The target is 5-carboxymethyl-2-hydroxymuconate isomerase from Roseobacteraceae.

Target sequence: MPHVVIEYAEAHLGEPAITALMQAAYEVCATSGVMQPEDVKVRAIPLRHLLLQGGAESFVHITLSLLAGRTPEQKEGHAIALRTRLTADFPDIDALSIDIRDMDPAAYKNAFGSGERGDRVLV

Starting minibinder: MNLGEFEHPLAALKEARMQAHRYIERGELEEAKRLLREFEEAEPEIRSKLRSMYANPAAMRQAPLPEEEIERSFRRSLARVHELAREVLAQ

Co-folded model of the target and the binder:
């Protein structure tokens, strides 16, 4: 059920970098203790058009959506863990942001047997 | 800001570029020039730190990318700082 959506500046993060970034984000989620590793789905969306301020060119924004039930402290700690890992691994990203969102169990449904083992997104 | 004190060479390049842009955006051209001259003086040390990282097995073991990709990122970032320096210091 956790969905990790990585929006990034295509012109400034090449294939090896985004592949490694997806893997790093997965590893932080998988070792977090607040979600099941086998449920984590990671995907990356290349952006060709960006308007940023202050001379920023490279960009990464992560939205993590997961079923409601974590405390604010757990979500903040996980967002900080993602930020810490990604700034260490990718110190030249100009704009990096992490947002963790709750999904309503009444509104989120997945298909048995087709969505529970989600495939890794590789580009 | 002391660019030579950054532990990671890529972080040093990023901070030089971003801080110079902040000065320019605020209309502080002389501060931008001073920062970029300081960068030019610190560049040999920044390059030496990159080479030292390659010689350090622990740092290379922790790196998310192979040396070739880290080097490519460094060259790209360095070229951006050099371009900015040429534009600013010519004024």
């Amino acid at each position: 059920m956790p969905h990790v959506v990585i929006e990034y500046a295509e012109a400034h993060l090449g294939e090896p970098a985004i592949t490694a970034l997806m893997q790093a984000a997965y590893e932080v989620c998988a070792t977090s203790g607040v979600m099941q590793p086998e449920d984590v789905k990671v995907r990356a969306i290349p952006l060709r058009h960006l308007l940023l301020q202050g001379g920023a060119e490279s960009f990464v924004h992560i939205t993590l959506s997961l079923l409601a039930g974590r405390t604010p402290e757990q979500k903040e700690g996980h967002a900080i863990a993602l930020r810490t890992r990604l700034t260490a691994d990718f110190p030249d990203i100009d704009a990096l942001s992490i947002d963790i969102r709750d999904m309503d169990p009444a509104a989120y449904k997945n298909a048995f047997g087709s969505g529970e083992r989600g495939d890794r997104v590789l580009v | 800001m002391n660019l030579g004190e950054f532990e990671h060479p890529l972080a040093a390049l990023k901070e030089a570029r971003m801080q110079a842009h902040r000065y320019i955006e605020r209309g502080e051209l002389e501060e931008a020039k001073r920062l970029l001259r300081e960068f030019e003086e610190a560049e040999p040390e920044i390059r030496s730190k990159l080479r030292s990282m390659y010689a350090n097995p622990a740092a290379m073991r922790q790196a998310p990318l192979p040396e070739e990709e880290i080097e490519r990122s460094f060259r790209r970032s360095l070229a951006r700082v050099h371009e900015l320096a040429r534009e600013v210091l010519a004024q």

Every structure described here, and every gain, loss or lack of change, is computed rather than measured.

What does K14F do in the binder's first helix?

Prediction: The mutant scores below the starting design, which serves as the reference until something outscores it. Binder Lys14 lies against target Asp92, whereas with Phe14 the binder has no reliable placement. An aromatic ring probably suits this acidic spot less than a flexible, positive side chain.

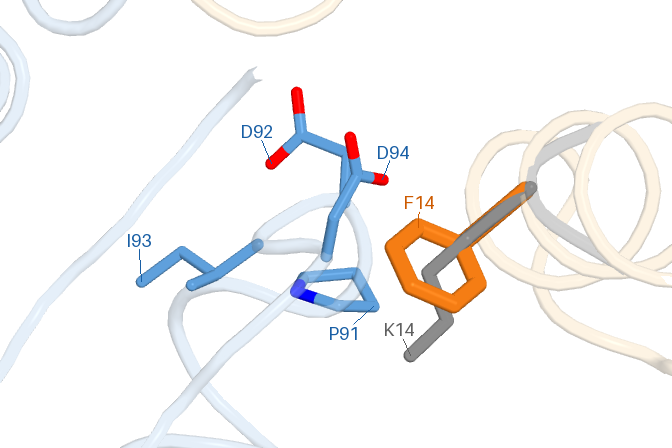
K14F overlaid on the reference pose, with the old side chain gray, the new one orange, and target Pro91, Asp92, Ile93 and Asp94 blue. Dashes in these pictures mark polar contacts in a single prediction; the text follows the consensus of the predictions, so the two can differ.

What happens when E7L, M18E and H21I come together?

Prediction: Predicted binding is reduced, and the docking becomes uncertain. Binder loop residue Glu7 has no stable contact, but on helix 1, Met18 meets target Gly55, Ala56 and Asp94, and His21 rests on target Gly54 and Gly55. The new glutamate may repel Asp94, though no edit is isolated.

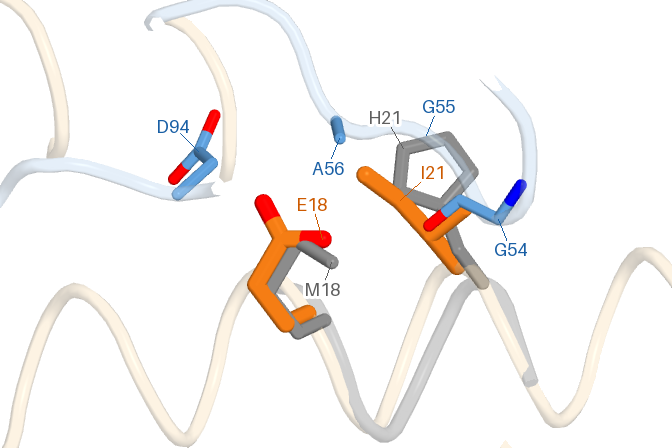
M18E and H21I overlaid on the reference pose, near target Gly54, Gly55, Ala56 and Asp94.

How does Q19G, also in helix 1, fare?

Prediction: It scores above the reference and is carried forward. Neither glutamine nor glycine holds a lasting contact with the target here, so the contacts do not explain the gain.

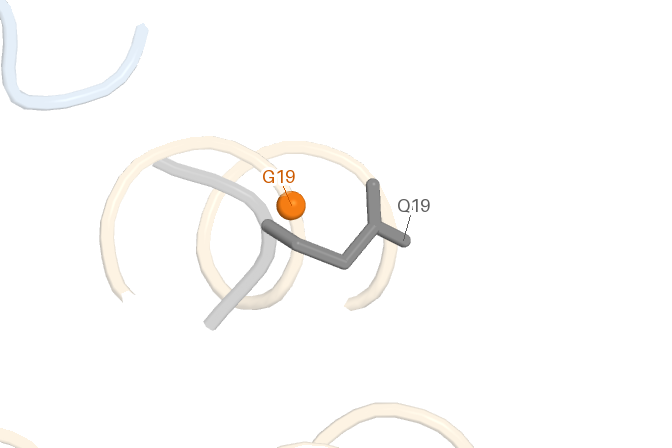
Q19G, with no target residue near enough to draw.

What follows from combining M18Q, R61L and P64G?

Prediction: This mutant scores far below the reference and has no dependable binding position. It alters Met18's packing and removes the binder's Pro64 ring from target Asp89; Arg61, in binder helix 3, has no regular partner. Any of the edits could contribute.

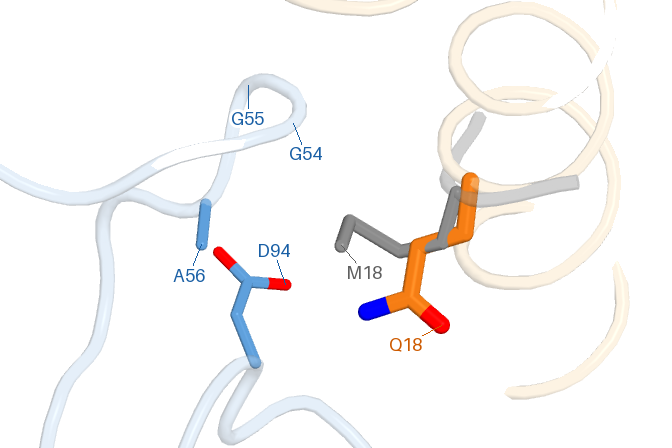
M18Q beside target Gly54, Gly55, Ala56 and Asp94.

What is the effect of L10I in helix 1?

Prediction: Predicted binding is essentially unchanged, and the reference keeps Leu10. Both side chains nestle against target Pro91 and Asp92, suggesting that an aliphatic group of this size fits with either branching pattern.

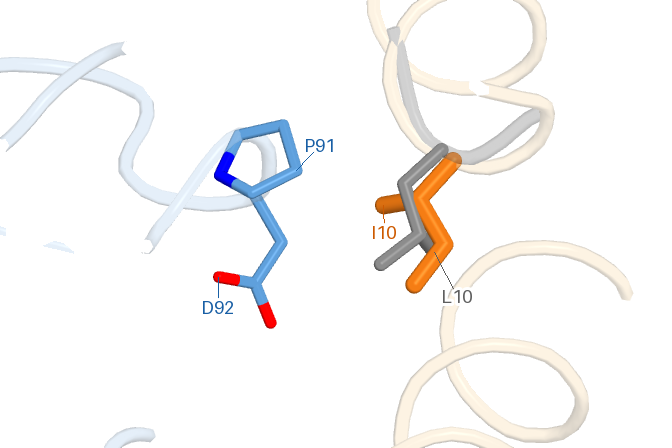
L10I next to target Pro91 and Asp92.

How does H8Y, in the loop before helix 1, compare?

Prediction: The edit is predicted to weaken binding and is dropped. Binder His8 leans on target Pro91, but the tyrosine mutant cannot be placed with confidence. Aromatic rings often stack well on proline, so tyrosine's greater length may be the difficulty.

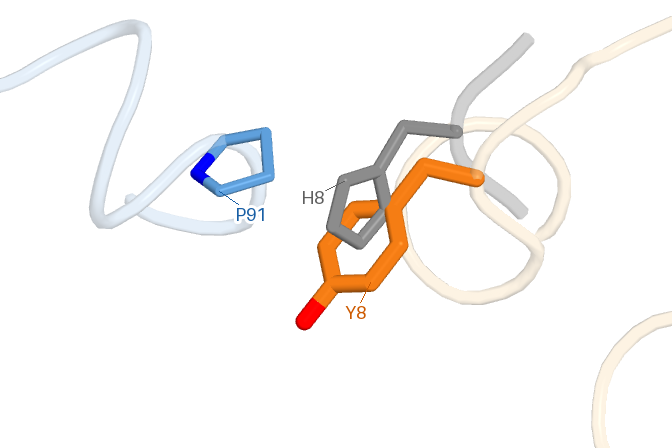
H8Y alongside target Pro91.

What does K14Y do?

Prediction: It scores far below the reference. There, binder Lys14 touches target Asp92 and hydrogen-bonds to the backbone of target Ile93; with tyrosine, no clear arrangement emerges. As with phenylalanine, a rigid, uncharged ring seems a poor substitute.

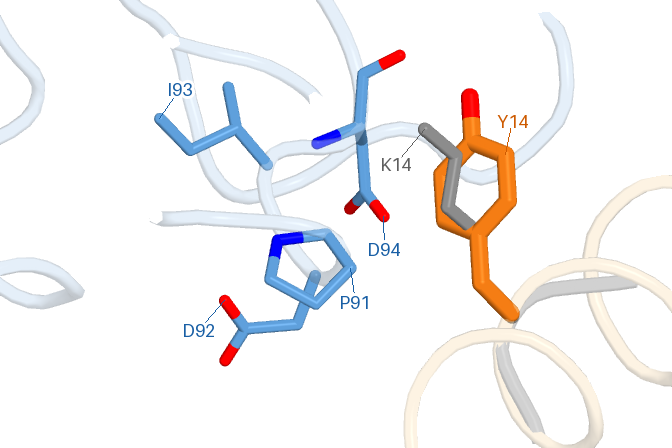
K14Y overlaid on the reference pose, near target Pro91, Asp92, Ile93 and Asp94.

What about P64G alone?

Prediction: Predicted binding is reduced, so Pro64 stays. This binder loop residue sits against target Asp89, and glycine leaves the docking in doubt, perhaps by removing that surface and loosening the loop. The earlier mutant containing P64G falls further, suggesting that its other edits also carry a cost.

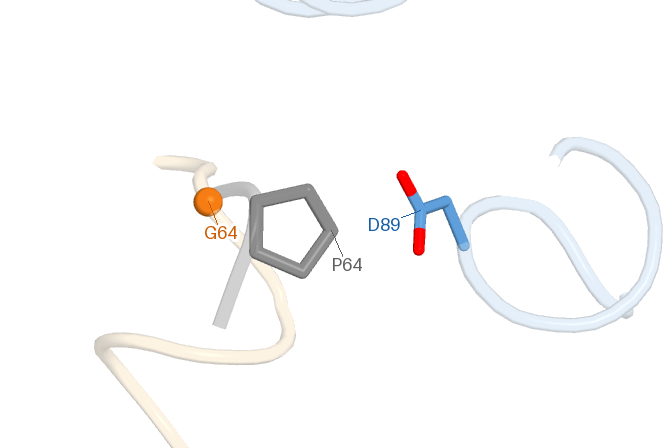
P64G beside target Asp89.

How does S73H, in helix 4, fare?

Prediction: Predicted binding is improved, making this the new reference. Binder Ser73 only grazes target Asp92, while His73 presses against it and forms a hydrogen bond, plausibly thanks to its longer reach. Binder Arg76 also gains contact with target His12, including a hydrogen bond to its backbone.

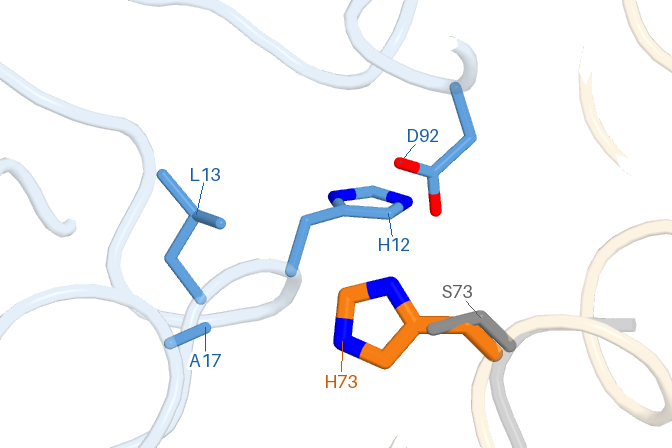
S73H with target His12, Leu13, Ala17 and Asp92.

What happens with S77V, one helical turn along?

Prediction: The mutant scores far below the reference. Binder Ser77 just brushes target Asp92, yet with valine the complex becomes uncertain. A branched, nonpolar group may crowd the aspartate or shield it from water without offering a hydrogen bond.

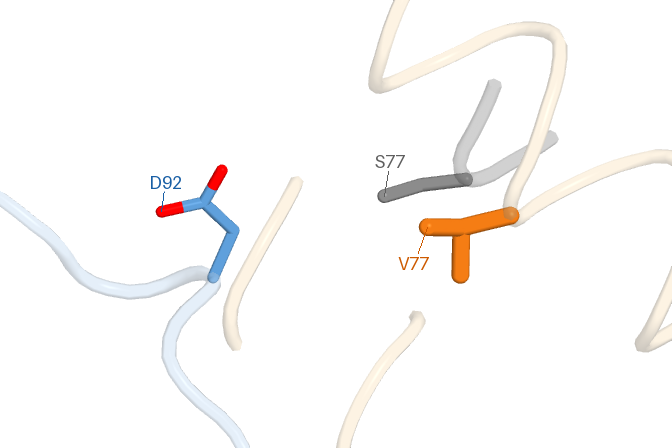
S77V near target Asp92.

What comes of pairing K14R with M18L?

Prediction: The pair is predicted to strengthen binding, and both edits join the reference. Binder Arg14 trades lysine's contacts with target Asp92 and Ile93 for packing against Asp94 and a hydrogen bond to the Pro91 backbone. Binder Leu18 keeps only target Asp94 among methionine's partners, and binder His73 loses its packing against Asp92. Preserving positive charge and nonpolar bulk may allow this rearrangement, but neither edit can be credited alone.

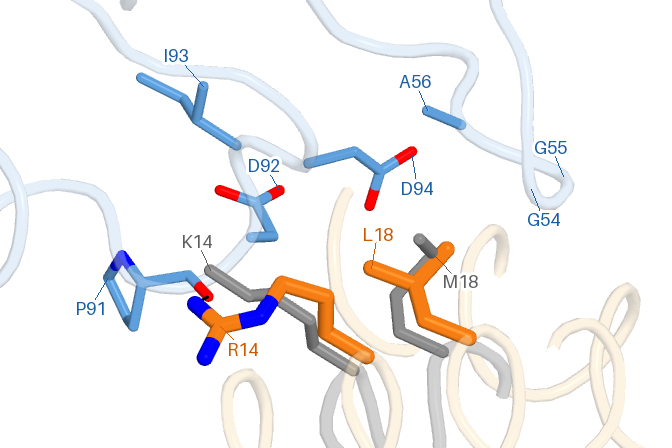
K14R and M18L among target Gly54 to Ala56 and Pro91 to Asp94.

How does L10Y compare?

Prediction: Predicted binding is sharply reduced. Binder Leu10 fits against target Pro91 and Asp92, whereas the tyrosine mutant finds no convincing position. Since isoleucine is tolerated, the larger ring or its polar hydroxyl is a likely cause.

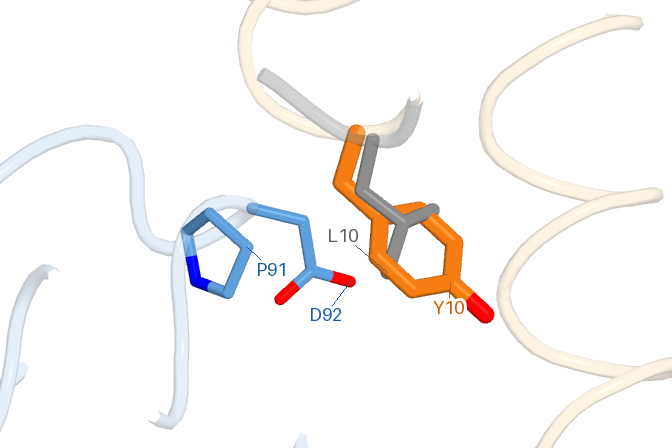
L10Y beside target Pro91 and Asp92.

What do E69F, S77P and R80E do together in helix 4?

Prediction: They score far below the reference, with no trustworthy docking. Beforehand, binder Glu69 touches target Pro16, Ser77 skims target Asp92, and Arg80 forms a salt bridge with target Glu57. Charge reversal could make that pairing repulsive, and proline could kink the helix, but the effects cannot be separated.

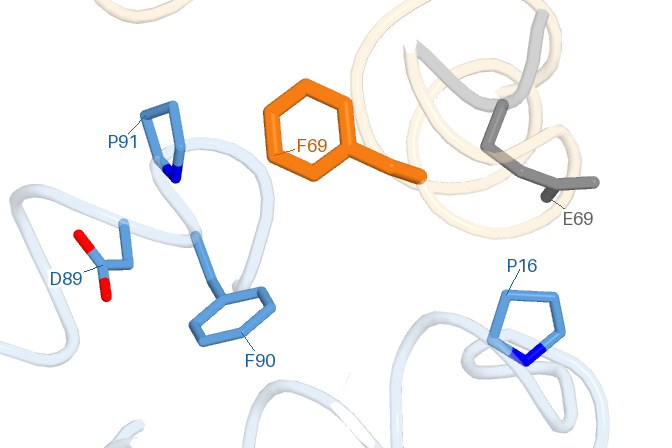
E69F overlaid on the reference pose, near target Pro16, Asp89, Phe90 and Pro91.

And L10N, L18F and E25Y, all in helix 1?

Prediction: This set is predicted to weaken binding greatly, and the binder's placement is unresolved. In the reference, Leu10 and Leu18 cover parts of the target's Pro91 to Asp94 loop, and Glu25 hydrogen-bonds to the backbone of target Gly54. Lost nonpolar packing or added aromatic bulk might be responsible.

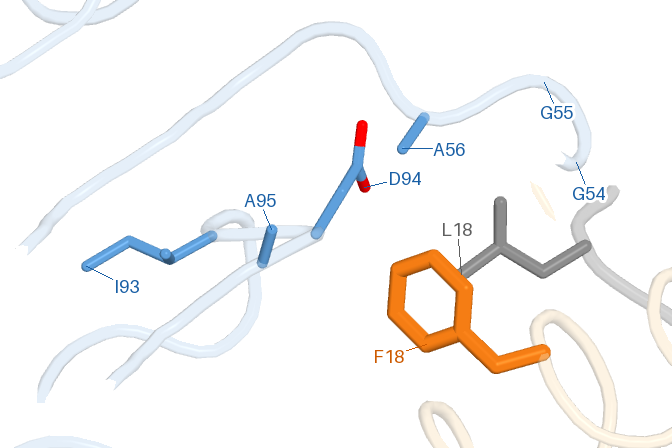
L18F with target Gly54 to Ala56 and Ile93 to Ala95.

What results from N2S, E25G and R72I?

Prediction: The mutant scores above the reference and replaces it. Binder positions 2, in the opening loop, and 72, in helix 4, have no persistent target contact before or after, and Gly25 gives up the hydrogen bond to target Gly54. Meanwhile, binder Arg14 shifts its packing from target Asp94 to Asp92. These changes do not clearly account for the gain.

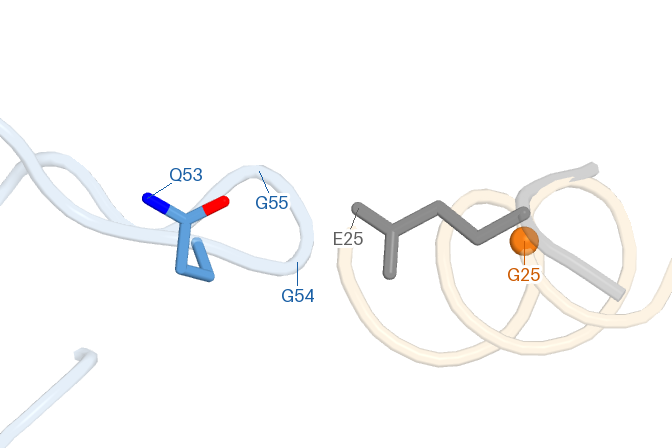
E25G near target Gln53, Gly54 and Gly55.

How do L10H and R80N fare together?

Prediction: Predicted binding is greatly reduced, with no well-defined complex. Histidine puts a polar ring where binder Leu10 meets target Pro91 and Asp92, and neutral asparagine cannot reproduce binder Arg80's salt bridge to target Glu57. Either or both could matter.

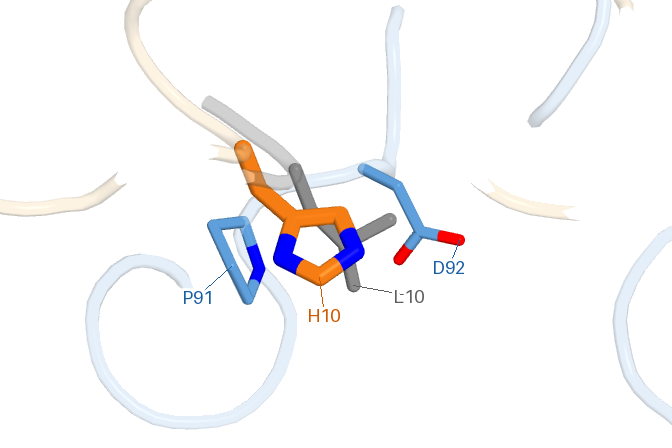
L10H overlaid on the reference pose, beside target Pro91 and Asp92.

What does E45K do in helix 2?

Prediction: It scores about level with the reference and is not kept. Neither side chain engages the target consistently, which may be why reversing the charge matters little.

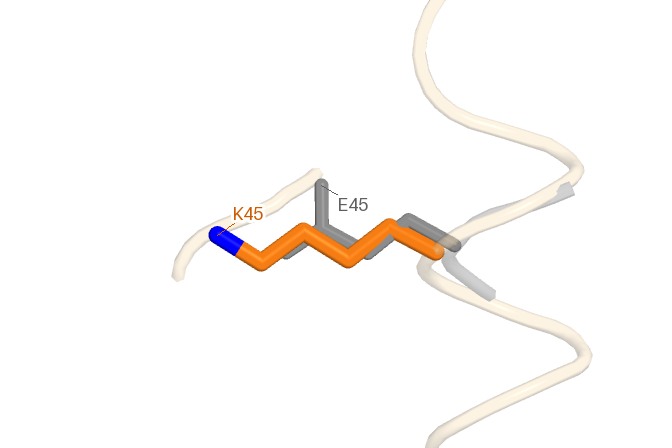
E45K, with no target residue within drawing distance.

What happens with L10P, R17K and L65I?

Prediction: The mutant scores far below the reference and lacks a reliable docking. Before the edits, binder Arg17 forms a salt bridge with target Asp94 and hydrogen-bonds to the Gly55 backbone, while binder loop residue Leu65 lies on target Pro16 and Ala17. Lysine may not span both of arginine's partners, and proline may distort helix 1 where Leu10 meets the target, but no edit is tested separately.

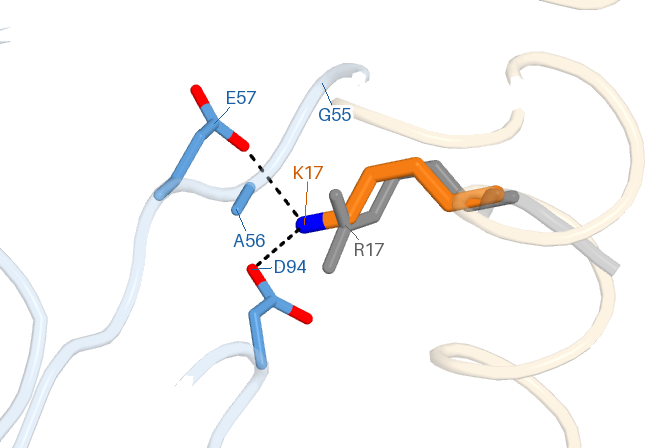
R17K among target Gly55, Ala56, Glu57 and Asp94.

Which design scores best overall?

Prediction: The one carrying N2S, K14R, M18L, Q19G, E25G, R72I and S73H scores far above the start, with a confidently modelled interface.

Final sequence: MSLGEFEHPLAALREARLGAHRYIGRGELEEAKRLLREFEEAEPEIRSKLRSMYANPAAMRQAPLPEEEIEIHFRRSLARVHELAREVLAQ

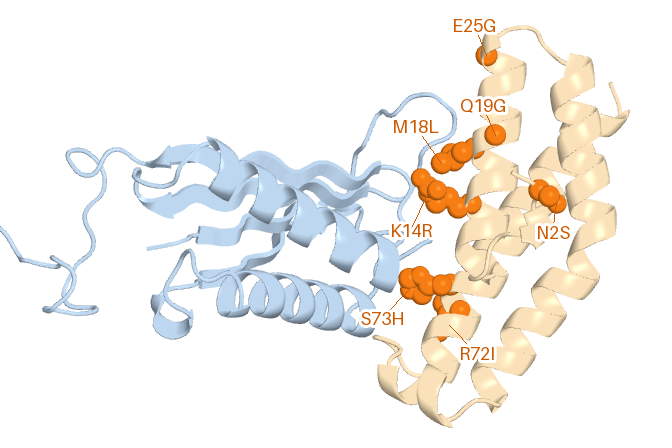
The whole final complex, with the target pale blue, the binder pale orange, and side chains that differ from the start as orange spheres.

What does this target want from a binder?

The predictions favor aliphatic packing alongside positive or hydrogen-bonding side chains around the target's acidic Pro91 to Asp94 loop. On the binder, that means His8, leucine or isoleucine at 10, arginine or lysine at 14, and leucine or methionine at 18, with Arg14 and Leu18 preferred as a pair. Binder His73, reaching target Asp92, is the clearest single gain at the interface.

Around this core, binder Arg17 links target Asp94 and Gly55, His21 covers target Gly54 and Gly55, Arg76 holds target His12, and Arg80 pairs with target Glu57. Binder Pro64 lies on target Asp89 and Phe90, while Leu65 and Glu69 meet the target helix around Pro16. Of these outer positions, only Pro64 is tested alone.

The predictions disfavor aromatic rings at binder position 14, tyrosine at 8 or 10, glycine at 64, and valine in place of the small, polar Ser77. Helix prolines and the loss of Arg17 or Arg80 also look unfavorable, though that evidence comes only from combined edits.